# Side Chains at the Interface of a KTSC Domain Minibinder

The target is a KTSC domain-containing protein from an unclassified Mucilaginibacter.

Target sequence: MPSTVIAHIGYDAETKKLTIVYVSGHTYVYHSVPETVYKDLKASRVKGRYLRFFVKDKYLFEKIASPVPIDTSPAT

Starting design: SPEDEALVERYANLSAREIVAVYVAAGGNSRRIRILIRAFRIHRRRFEAAGAAALPGGEEEEDILDQLEFEFDPLERELEAQQ

Structure prediction before any mutation:
């Protein structure tokens, strides 16, 4: 089964942008995120707790429109 | 409204996974999302007051609630700014 609330976690090491796409289709880009934070989030078995304590309120972010819908077909 | 209050109470009785399903079904509708966030806050308070994190399945429930809070906090601020 895909993640419960988060559909996708992406990271661009060159720009240090962390992208979180929610199952709702809402997409947020967090700025100036160290790669270690991304790697720790990706590896976490408790992603919600990690986000709450280590990402929430620490990085500027913006909501963006996703030009491509989330496709979960291969996972089924 | 009385209809909204009934929905808040109904949604607050759902599990975290069911709240996610309602969230997806809302399709970005601001009224439905405001109702859902209110219900989520009630659910979270009840969950914490009951100490449910220590029960079987409580760790998963808590993690889903934490993920929802991470999304709902900025979304709630966005919706409040529209008023």
């Amino acid at each position: 089964m895909p993640s419960t609330v988060i559909a996708h976690i992406g990271y661009d090491a060159e720009t240090k942008k962390l992208t979180i796409v929610y199952v709702s289709g809402h997409t947020y880009v967090y700025h100036s995120v160290p790669e270690t934070v991304y790697k720790d989030l990706k590896a976490s078995r408790v992603k919600g707790r990690y986000l709450r304590f280590f990402v929430k309120d620490k990085y500027l972010f913006e909501k963006i429109a996703s030009p491509v819908p989330i496709d979960t077909s291969p996972a089924t | 409204s009385p209809e909204d209050e009934a929905l808040v109470e109904r949604y607050a009785n759902l599990s975290a996974r069911e709240i996610v399903a309602v969230y997806v079904a809302a399709g970005g509708n601001s009224r439905r999302i405001r109702i859902l966030i209110r219900a989520f806050r009630i659910h979270r308070r009840r969950f914490e007051a009951a100490g449910a994190a220590a029960l079987p399945g409580g760790e998963e429930e808590e993690d889903i609630l934490d993920q929802l809070e991470f999304e709902f906090d900025p979304l709630e601020r966005e919706l409040e700014a529209q008023q």

Everything that follows, structures and outcomes alike, is computed rather than measured: a model ranked each variant on its predicted interface.

## The middle of helix 4

The first variant carried four mutations, all in the binder's helix 4: asparagine in place of Asp63, glutamic acid in place of Asp66, tryptophan in place of Phe70 and arginine in place of Glu71. It ranked far worse than the starting design, which remained the best design so far. Before the change, Asp63 hydrogen-bonded to the backbone of the target's Gly48, and Asp66 formed a salt bridge with its Arg52. Phe70 packed against Ile20, Tyr30, Leu51, Val55 and Lys56, while Glu71 hydrogen-bonded to Ser24. The variant had no dependable predicted placement, so its new contacts cannot be read. Tryptophan's extra bulk may have suited the crowded site around Phe70 poorly, but the four mutations were not separated.

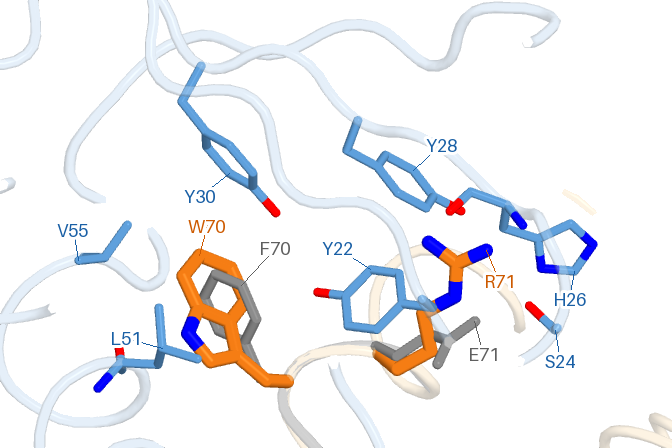
Tryptophan in place of Phe70 and arginine in place of Glu71, laid onto the earlier design's pose, with the old side chains gray, the new ones orange and target residues including Tyr22, Ser24, Tyr30 and Leu51 blue. Dashes in these pictures mark polar contacts in a single prediction; the text follows the consensus of the predictions, so the two can differ.

The next variant put glutamine in place of Val24 on helix 2 and, on helix 4, phenylalanine in place of Ile64, asparagine in place of Gln67 and tyrosine in place of Phe70. It too ranked far worse, and the best design so far was unchanged. Val24 had packed on the target's Val23, and Ile64 on Thr4. Gln67 had touched Val5 and Gly48 and hydrogen-bonded to the backbone of Val5. No trustworthy arrangement was predicted for the replacements. Tyrosine keeps the aromatic ring of Phe70 but adds a polar hydroxyl, a possible drawback among largely nonpolar neighbors.

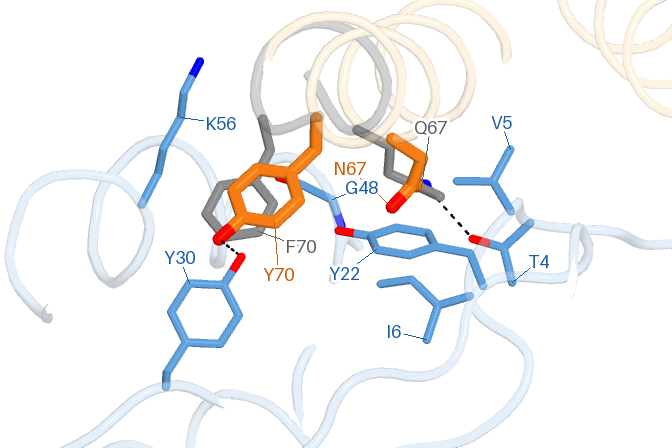
Tyrosine in place of Phe70 and asparagine in place of Gln67, with target residues including Val5, Tyr30, Gly48 and Lys56.

A third variant combined glutamine in place of Arg44 on helix 3 with histidine in place of Asp66, lysine in place of Glu69 and threonine in place of Glu71 on helix 4. The result ranked far worse and was not carried forward. Arg44 had sat near the target's Arg52, a pairing of like charges, so its removal might have looked helpful. The other positions gave up more: Asp66 had paired with Arg52, and Glu69 with Lys56. Lysine at position 69 would probably have repelled Lys56, although the model was unsure how this variant docked.

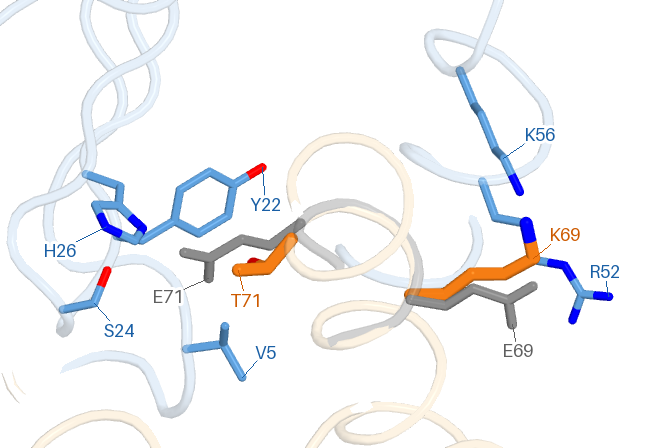
Threonine in place of Glu71 and lysine in place of Glu69, laid onto the earlier design's pose, with target residues including Tyr22, Ser24, Arg52 and Lys56.

Another variant placed glutamic acid at Arg17 on helix 2, glycine at Ala52 in a loop, aspartic acid at Glu69 and leucine at Glu71. This one ranked better than the starting design and became the best design so far, so all four mutations were carried forward. The acid at position 69 still made its salt bridge with the target's Lys56. At position 71, the hydrogen bond to Ser24 disappeared but packing on Tyr22 remained. Leucine's nonpolar side chain may suit that aromatic neighbor better than a charged one. Arg17 had made only slight contact with Thr4, and Ala52 had made no steady contact. The gain still belongs to the group, not to Leu71 alone.

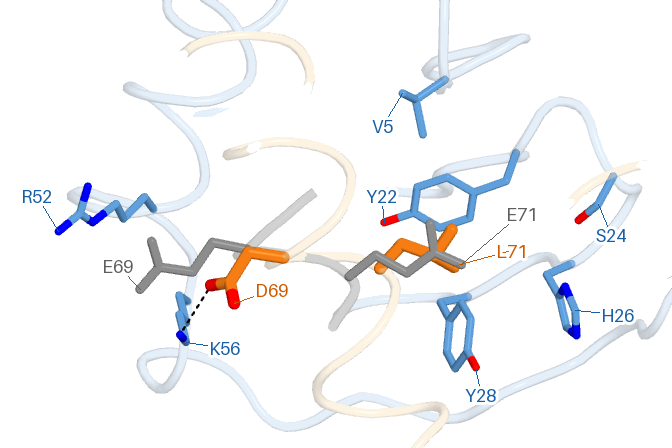
Leucine in place of Glu71 and aspartic acid in place of Glu69, with target residues including Tyr22, Ser24, His26 and Lys56.

## Along the contact face of helix 4

The following variant used glutamic acid in place of Arg32 and leucine in place of Ile35, both on helix 3, plus arginine in place of Leu68 and phenylalanine in place of Leu75 on helix 4. It ranked far worse, leaving the best design so far as it was. Leu68 had packed on the target's Val5, and Leu75 on His26. Arg32 had only grazed Asp71, and Ile35 had no steady contact. The variant's pose was too uncertain to interpret. A likely problem was the charged arginine facing nonpolar Val5, though phenylalanine's larger size could also have mattered.

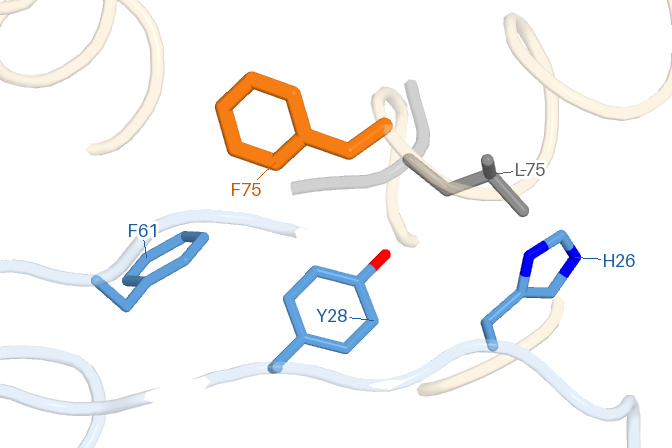
Phenylalanine in place of Leu75, with the target's His26, Tyr28 and Phe61.

Only two mutations made up the next variant: methionine in place of Gln67 and tyrosine in place of Leu75. It ranked far worse than the best design so far and was set aside. Gln67 had hydrogen-bonded to the target's Ser3 while packing on Val5, Ile6 and Gly48, a mixed polar and nonpolar role. Methionine offers the nonpolar part but is a poor replacement for glutamine's hydrogen bonding, which may explain part of the loss. Tyrosine was also a larger and more polar neighbor for His26 than leucine, and the two effects cannot be separated.

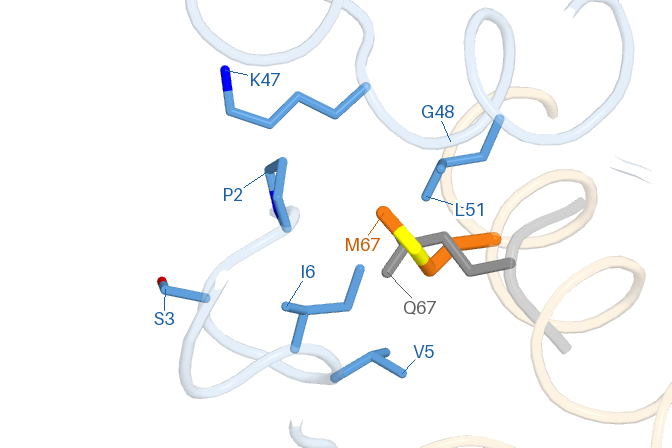
Methionine in place of Gln67, with target residues including Ser3, Val5, Ile6 and Gly48.

## The far end of helix 4

Near the end of helix 4, one variant had histidine in place of Arg77 and leucine in place of Glu78. It ranked far worse, so neither mutation was kept. Arg77 had formed a salt bridge with the target's Asp57, and histidine made no steady contact there. Glu78 had both packed on Lys63 and paired with its charge; leucine preserved only the packing. The loss of two opposite-charge pairings is a plausible reason for the drop.

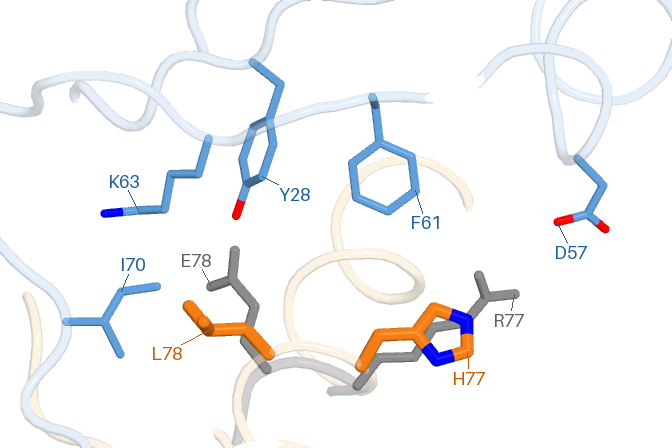
Leucine in place of Glu78 and histidine in place of Arg77, with target residues including Asp57, Phe61 and Lys63.

A further variant brought together leucine in place of Arg44 on helix 3 and lysine in place of Pro74, isoleucine in place of Leu75 and lysine in place of Glu78 on helix 4. The combination ranked far worse, and the best design so far stood. Pro74 had packed on the target's Tyr28 and Phe61, and Leu75 on His26. With no reliable pose for the variant, the replacement contacts are unknown. Still, lysine at position 78 would have faced Lys63, probably turning attraction into repulsion.

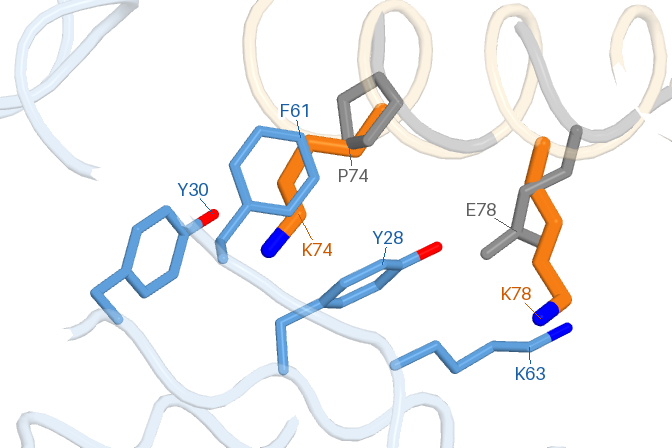
Lysine in place of Pro74 and of Glu78, laid onto the earlier design's pose, with the target's Tyr28, Tyr30, Phe61 and Lys63.

## Helix 2 beside the target's Ser24 and His26

Attention now moves to the binder's helices 2 and 3, where a variant carried asparagine in place of Ala21, leucine in place of Tyr23, glutamic acid in place of Ser30 and valine in place of Leu36. It ranked far better and became the best design so far, with all four mutations carried forward. Tyr23 had hydrogen-bonded to the target's Ser24 and His26 and packed on both; Leu23 packed only on Ser24. Meanwhile, the binder's Leu71 gained packing on His26. The other three positions made no steady target contact before or after. The contacts therefore do not explain the size of the gain.

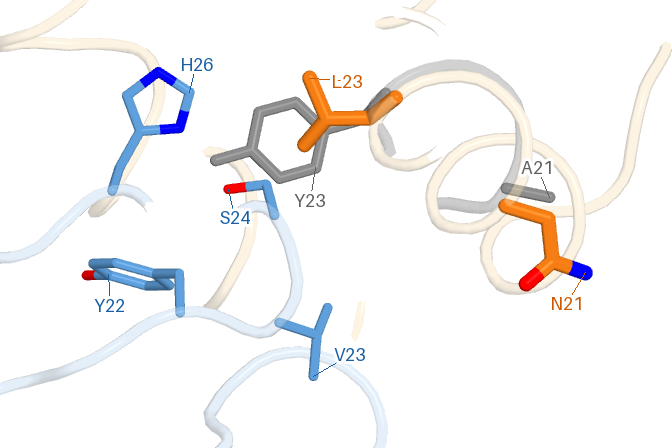
Leucine in place of Tyr23 and asparagine in place of Ala21, with the target's Tyr22, Val23, Ser24 and His26.

The next variant introduced glutamine in place of Leu7 on helix 1, tyrosine in place of Val24 on helix 2, and valine in place of Gln67 and phenylalanine in place of Leu71 on helix 4. It ranked far worse and was dropped. Tyr24 still packed on the target's Val23, and Phe71 still packed on Tyr22 and His26. Val67 gained packing on Ile6 but lost the hydrogen bond to Ser3, which a valine side chain cannot make. That loss may have contributed, as may the disappearance of Asp63's hydrogen bond to the backbone of Arg49.

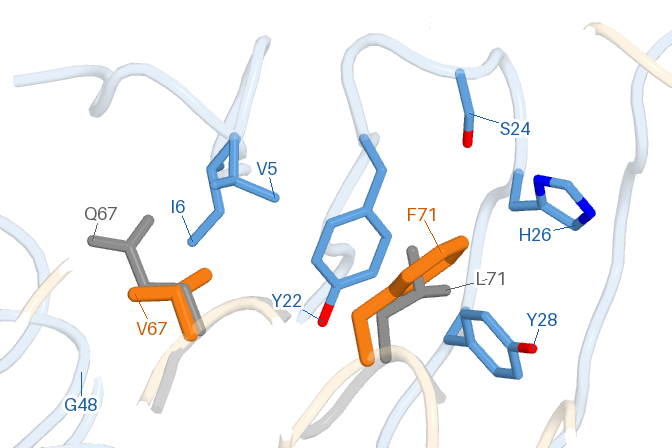
Valine in place of Gln67 and phenylalanine in place of Leu71, with target residues including Val5, Ile6, Tyr22 and His26.

## Helix 4 from Phe70 onward

One variant had tyrosine in place of Arg31 on helix 3, along with tryptophan in place of Glu62, lysine in place of Phe70 and glycine in place of Pro74 on helix 4. It ranked far worse than the best design so far, which was retained. Phe70 had packed on the target's Tyr30, Leu51, Val55 and Lys56, and Pro74 on Tyr28 and Phe61. Neither Arg31 nor Glu62 had steady contact. The new interface was not predicted with confidence, but a charged lysine probably fits poorly where an aromatic ring met mostly nonpolar side chains and another lysine.

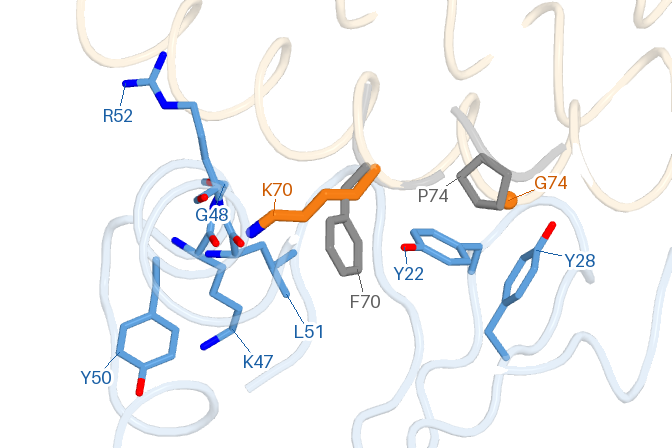
Lysine in place of Phe70 and glycine in place of Pro74, laid onto the earlier design's pose, with target residues including Tyr28, Leu51 and Arg52.

Another variant changed serine for Arg77 and arginine for Glu78. It ranked far worse and went no further. By this stage Arg77 made only slight contact with the target's Phe61, and serine made none that was steady. Arg78 still packed on Lys63, but now placed like charges together where Glu78 had made a salt bridge. Repulsion at that pair is a reasonable inference.

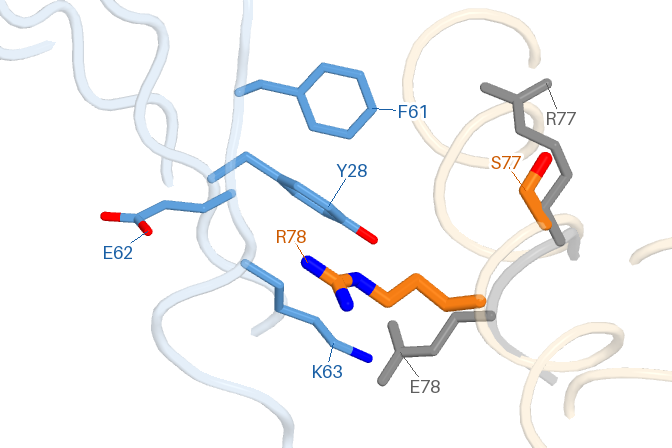
Arginine in place of Glu78 and serine in place of Arg77, with the target's Tyr28, Phe61, Glu62 and Lys63.

## Helix 2 and helix 4 around the Val5 loop

The variant after that combined serine in place of Leu23 on helix 2, histidine in place of Arg32 on helix 3, and tryptophan in place of Asp63 and tyrosine in place of Gln67 on helix 4. It ranked far worse, so the best design so far kept its place. Asp63 had hydrogen-bonded to the backbone of the target's Gly48 and Arg49 while packing on Val46. Gln67 had linked to Ser3 and packed on Val5 and Gly48. The predicted pose was too doubtful to show what replaced these contacts. Tryptophan is much larger than aspartic acid and lacks its charge, so it was probably a poor substitute.

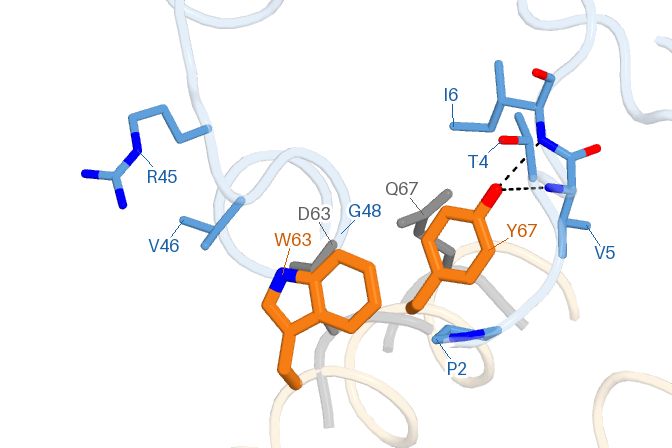
Tyrosine in place of Gln67 and tryptophan in place of Asp63, with target residues including Val5, Ile6, Val46 and Gly48.

Next came glutamine in place of Val20 on helix 2, leucine in place of Asn29 in a loop, and alanine in place of Asp66 and isoleucine in place of Leu68 on helix 4. This variant ranked far worse and was not adopted. Several contacts looked favorable: Gln20 hydrogen-bonded to the backbone of the target's Val5, Leu29 packed on Ile70, and Ile68 still packed on Val5. Ala66 kept its packing on Gly48 but lost the salt bridge with Arg52. That lost charge pairing may have hurt, yet the binder's Glu62 formed a new one with Arg52, so the contacts leave the result only partly explained.

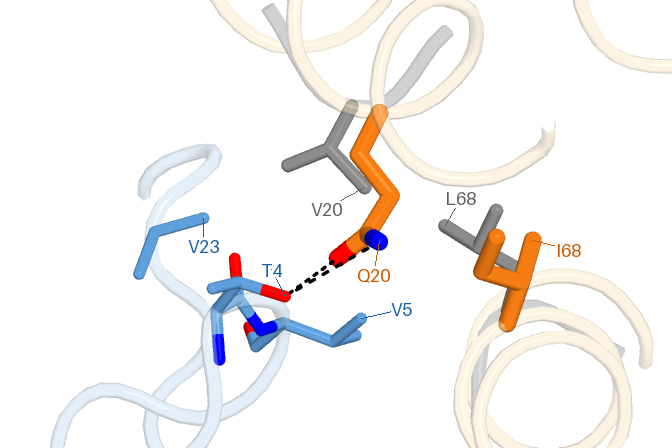
Glutamine in place of Val20 and isoleucine in place of Leu68, with the target's Thr4, Val5 and Val23.

A variant with arginine in place of Asn21 on helix 2, serine in place of Asn29, methionine in place of Phe70 and alanine in place of Leu71 followed. It ranked far worse, and none of its mutations was kept. Met70 still packed on the target's Tyr30, Leu51 and Lys56 but lost Val55. Ala71 kept Tyr22 but lost His26. A new hydrogen bond from Gln67 to the backbone of Ile6 did not offset the drop. Alanine's smaller side chain plausibly left less contact, though the methionine mutation came with it.

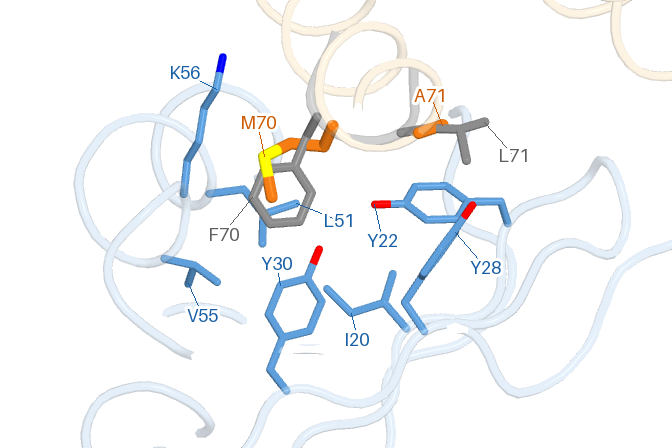
Methionine in place of Phe70 and alanine in place of Leu71, with target residues including Tyr22, Tyr30, Leu51 and Val55.

A two-mutation variant then placed leucine at Ile33 on helix 3 and glutamic acid at Asp63 on helix 4. It ranked better and became the best design so far, carrying both mutations forward. Leu33, like Ile33, only brushed the target's His26. Glu63 kept packing on Val46 and added Lys47; it also kept the hydrogen bonds to the backbone of Gly48 and Arg49 and added one to Lys47. Its longer acidic side chain may have allowed the wider reach. Gln67 also gained a hydrogen bond to the backbone of Ile6, and Glu78 gained packing on Tyr28. The two mutations were not tested apart.

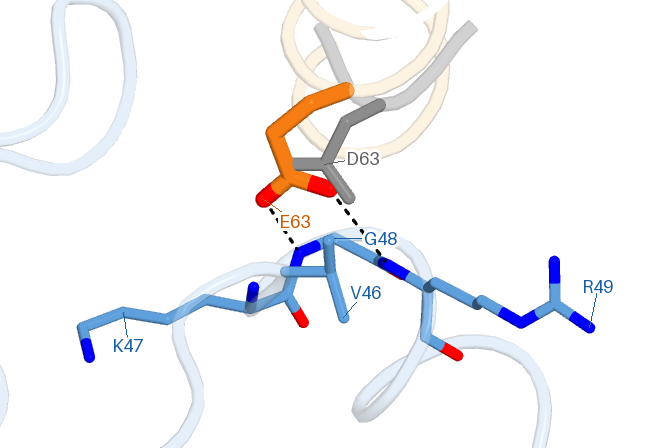
Glutamic acid in place of Asp63, with the target's Val46, Lys47, Gly48 and Arg49.

That variant was the overall best, and it ranked far better than the starting design.

Final design: SPEDEALVERYANLSAEEIVNVLVAAGGNERRLRIVIRAFRIHRRRFEAAGGAALPGGEEEEEILDQLDFLFDPLERELEAQQ

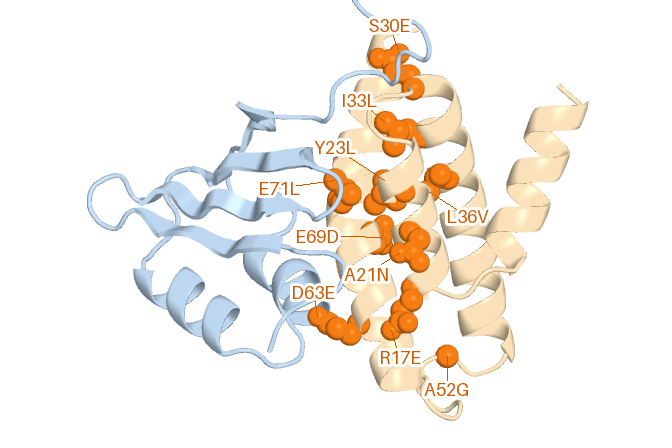
The whole final complex, with the target pale blue, the binder pale orange and the side chains that differ from the start shown as orange spheres.

## What this target wants from a binder

The predictions favor a binder whose helix 4 carries most of the interface, with helix 2 adding smaller nonpolar contacts. At position 70, they favor phenylalanine against the target's Tyr30, Leu51, Val55 and Lys56; variants with tryptophan, tyrosine, lysine or methionine there all ranked far worse. Leucine is favored at position 71, beside Tyr22 and His26, and at position 75, beside His26. Pro74 suits Tyr28 and Phe61, and Leu68 suits Val5. Leucine at position 23 arrived with a large predicted gain, though the contacts do not show why.

Polar side chains are favored where they have a definite partner. Position 63 calls for an acid that reaches the backbone around Gly48, with glutamic acid in the best design. Position 67 favors glutamine, which combines hydrogen bonding near Ser3 and Ile6 with packing on Val5. Acids also suit position 66, opposite Arg52, position 73, opposite Lys56, and position 78, opposite Lys63. At position 66, however, aspartic acid is the choice to keep, since the variant with glutamic acid ranked far worse.

The predictions advise against placing positive charge near Lys56 or Lys63, and against trading Gln67 for a purely nonpolar side chain. They also caution against judging a design by its contacts alone, because some variants gained contacts and still ranked far worse. Most of these lessons come from mutations made together, so each is a lean rather than a proven rule for its position.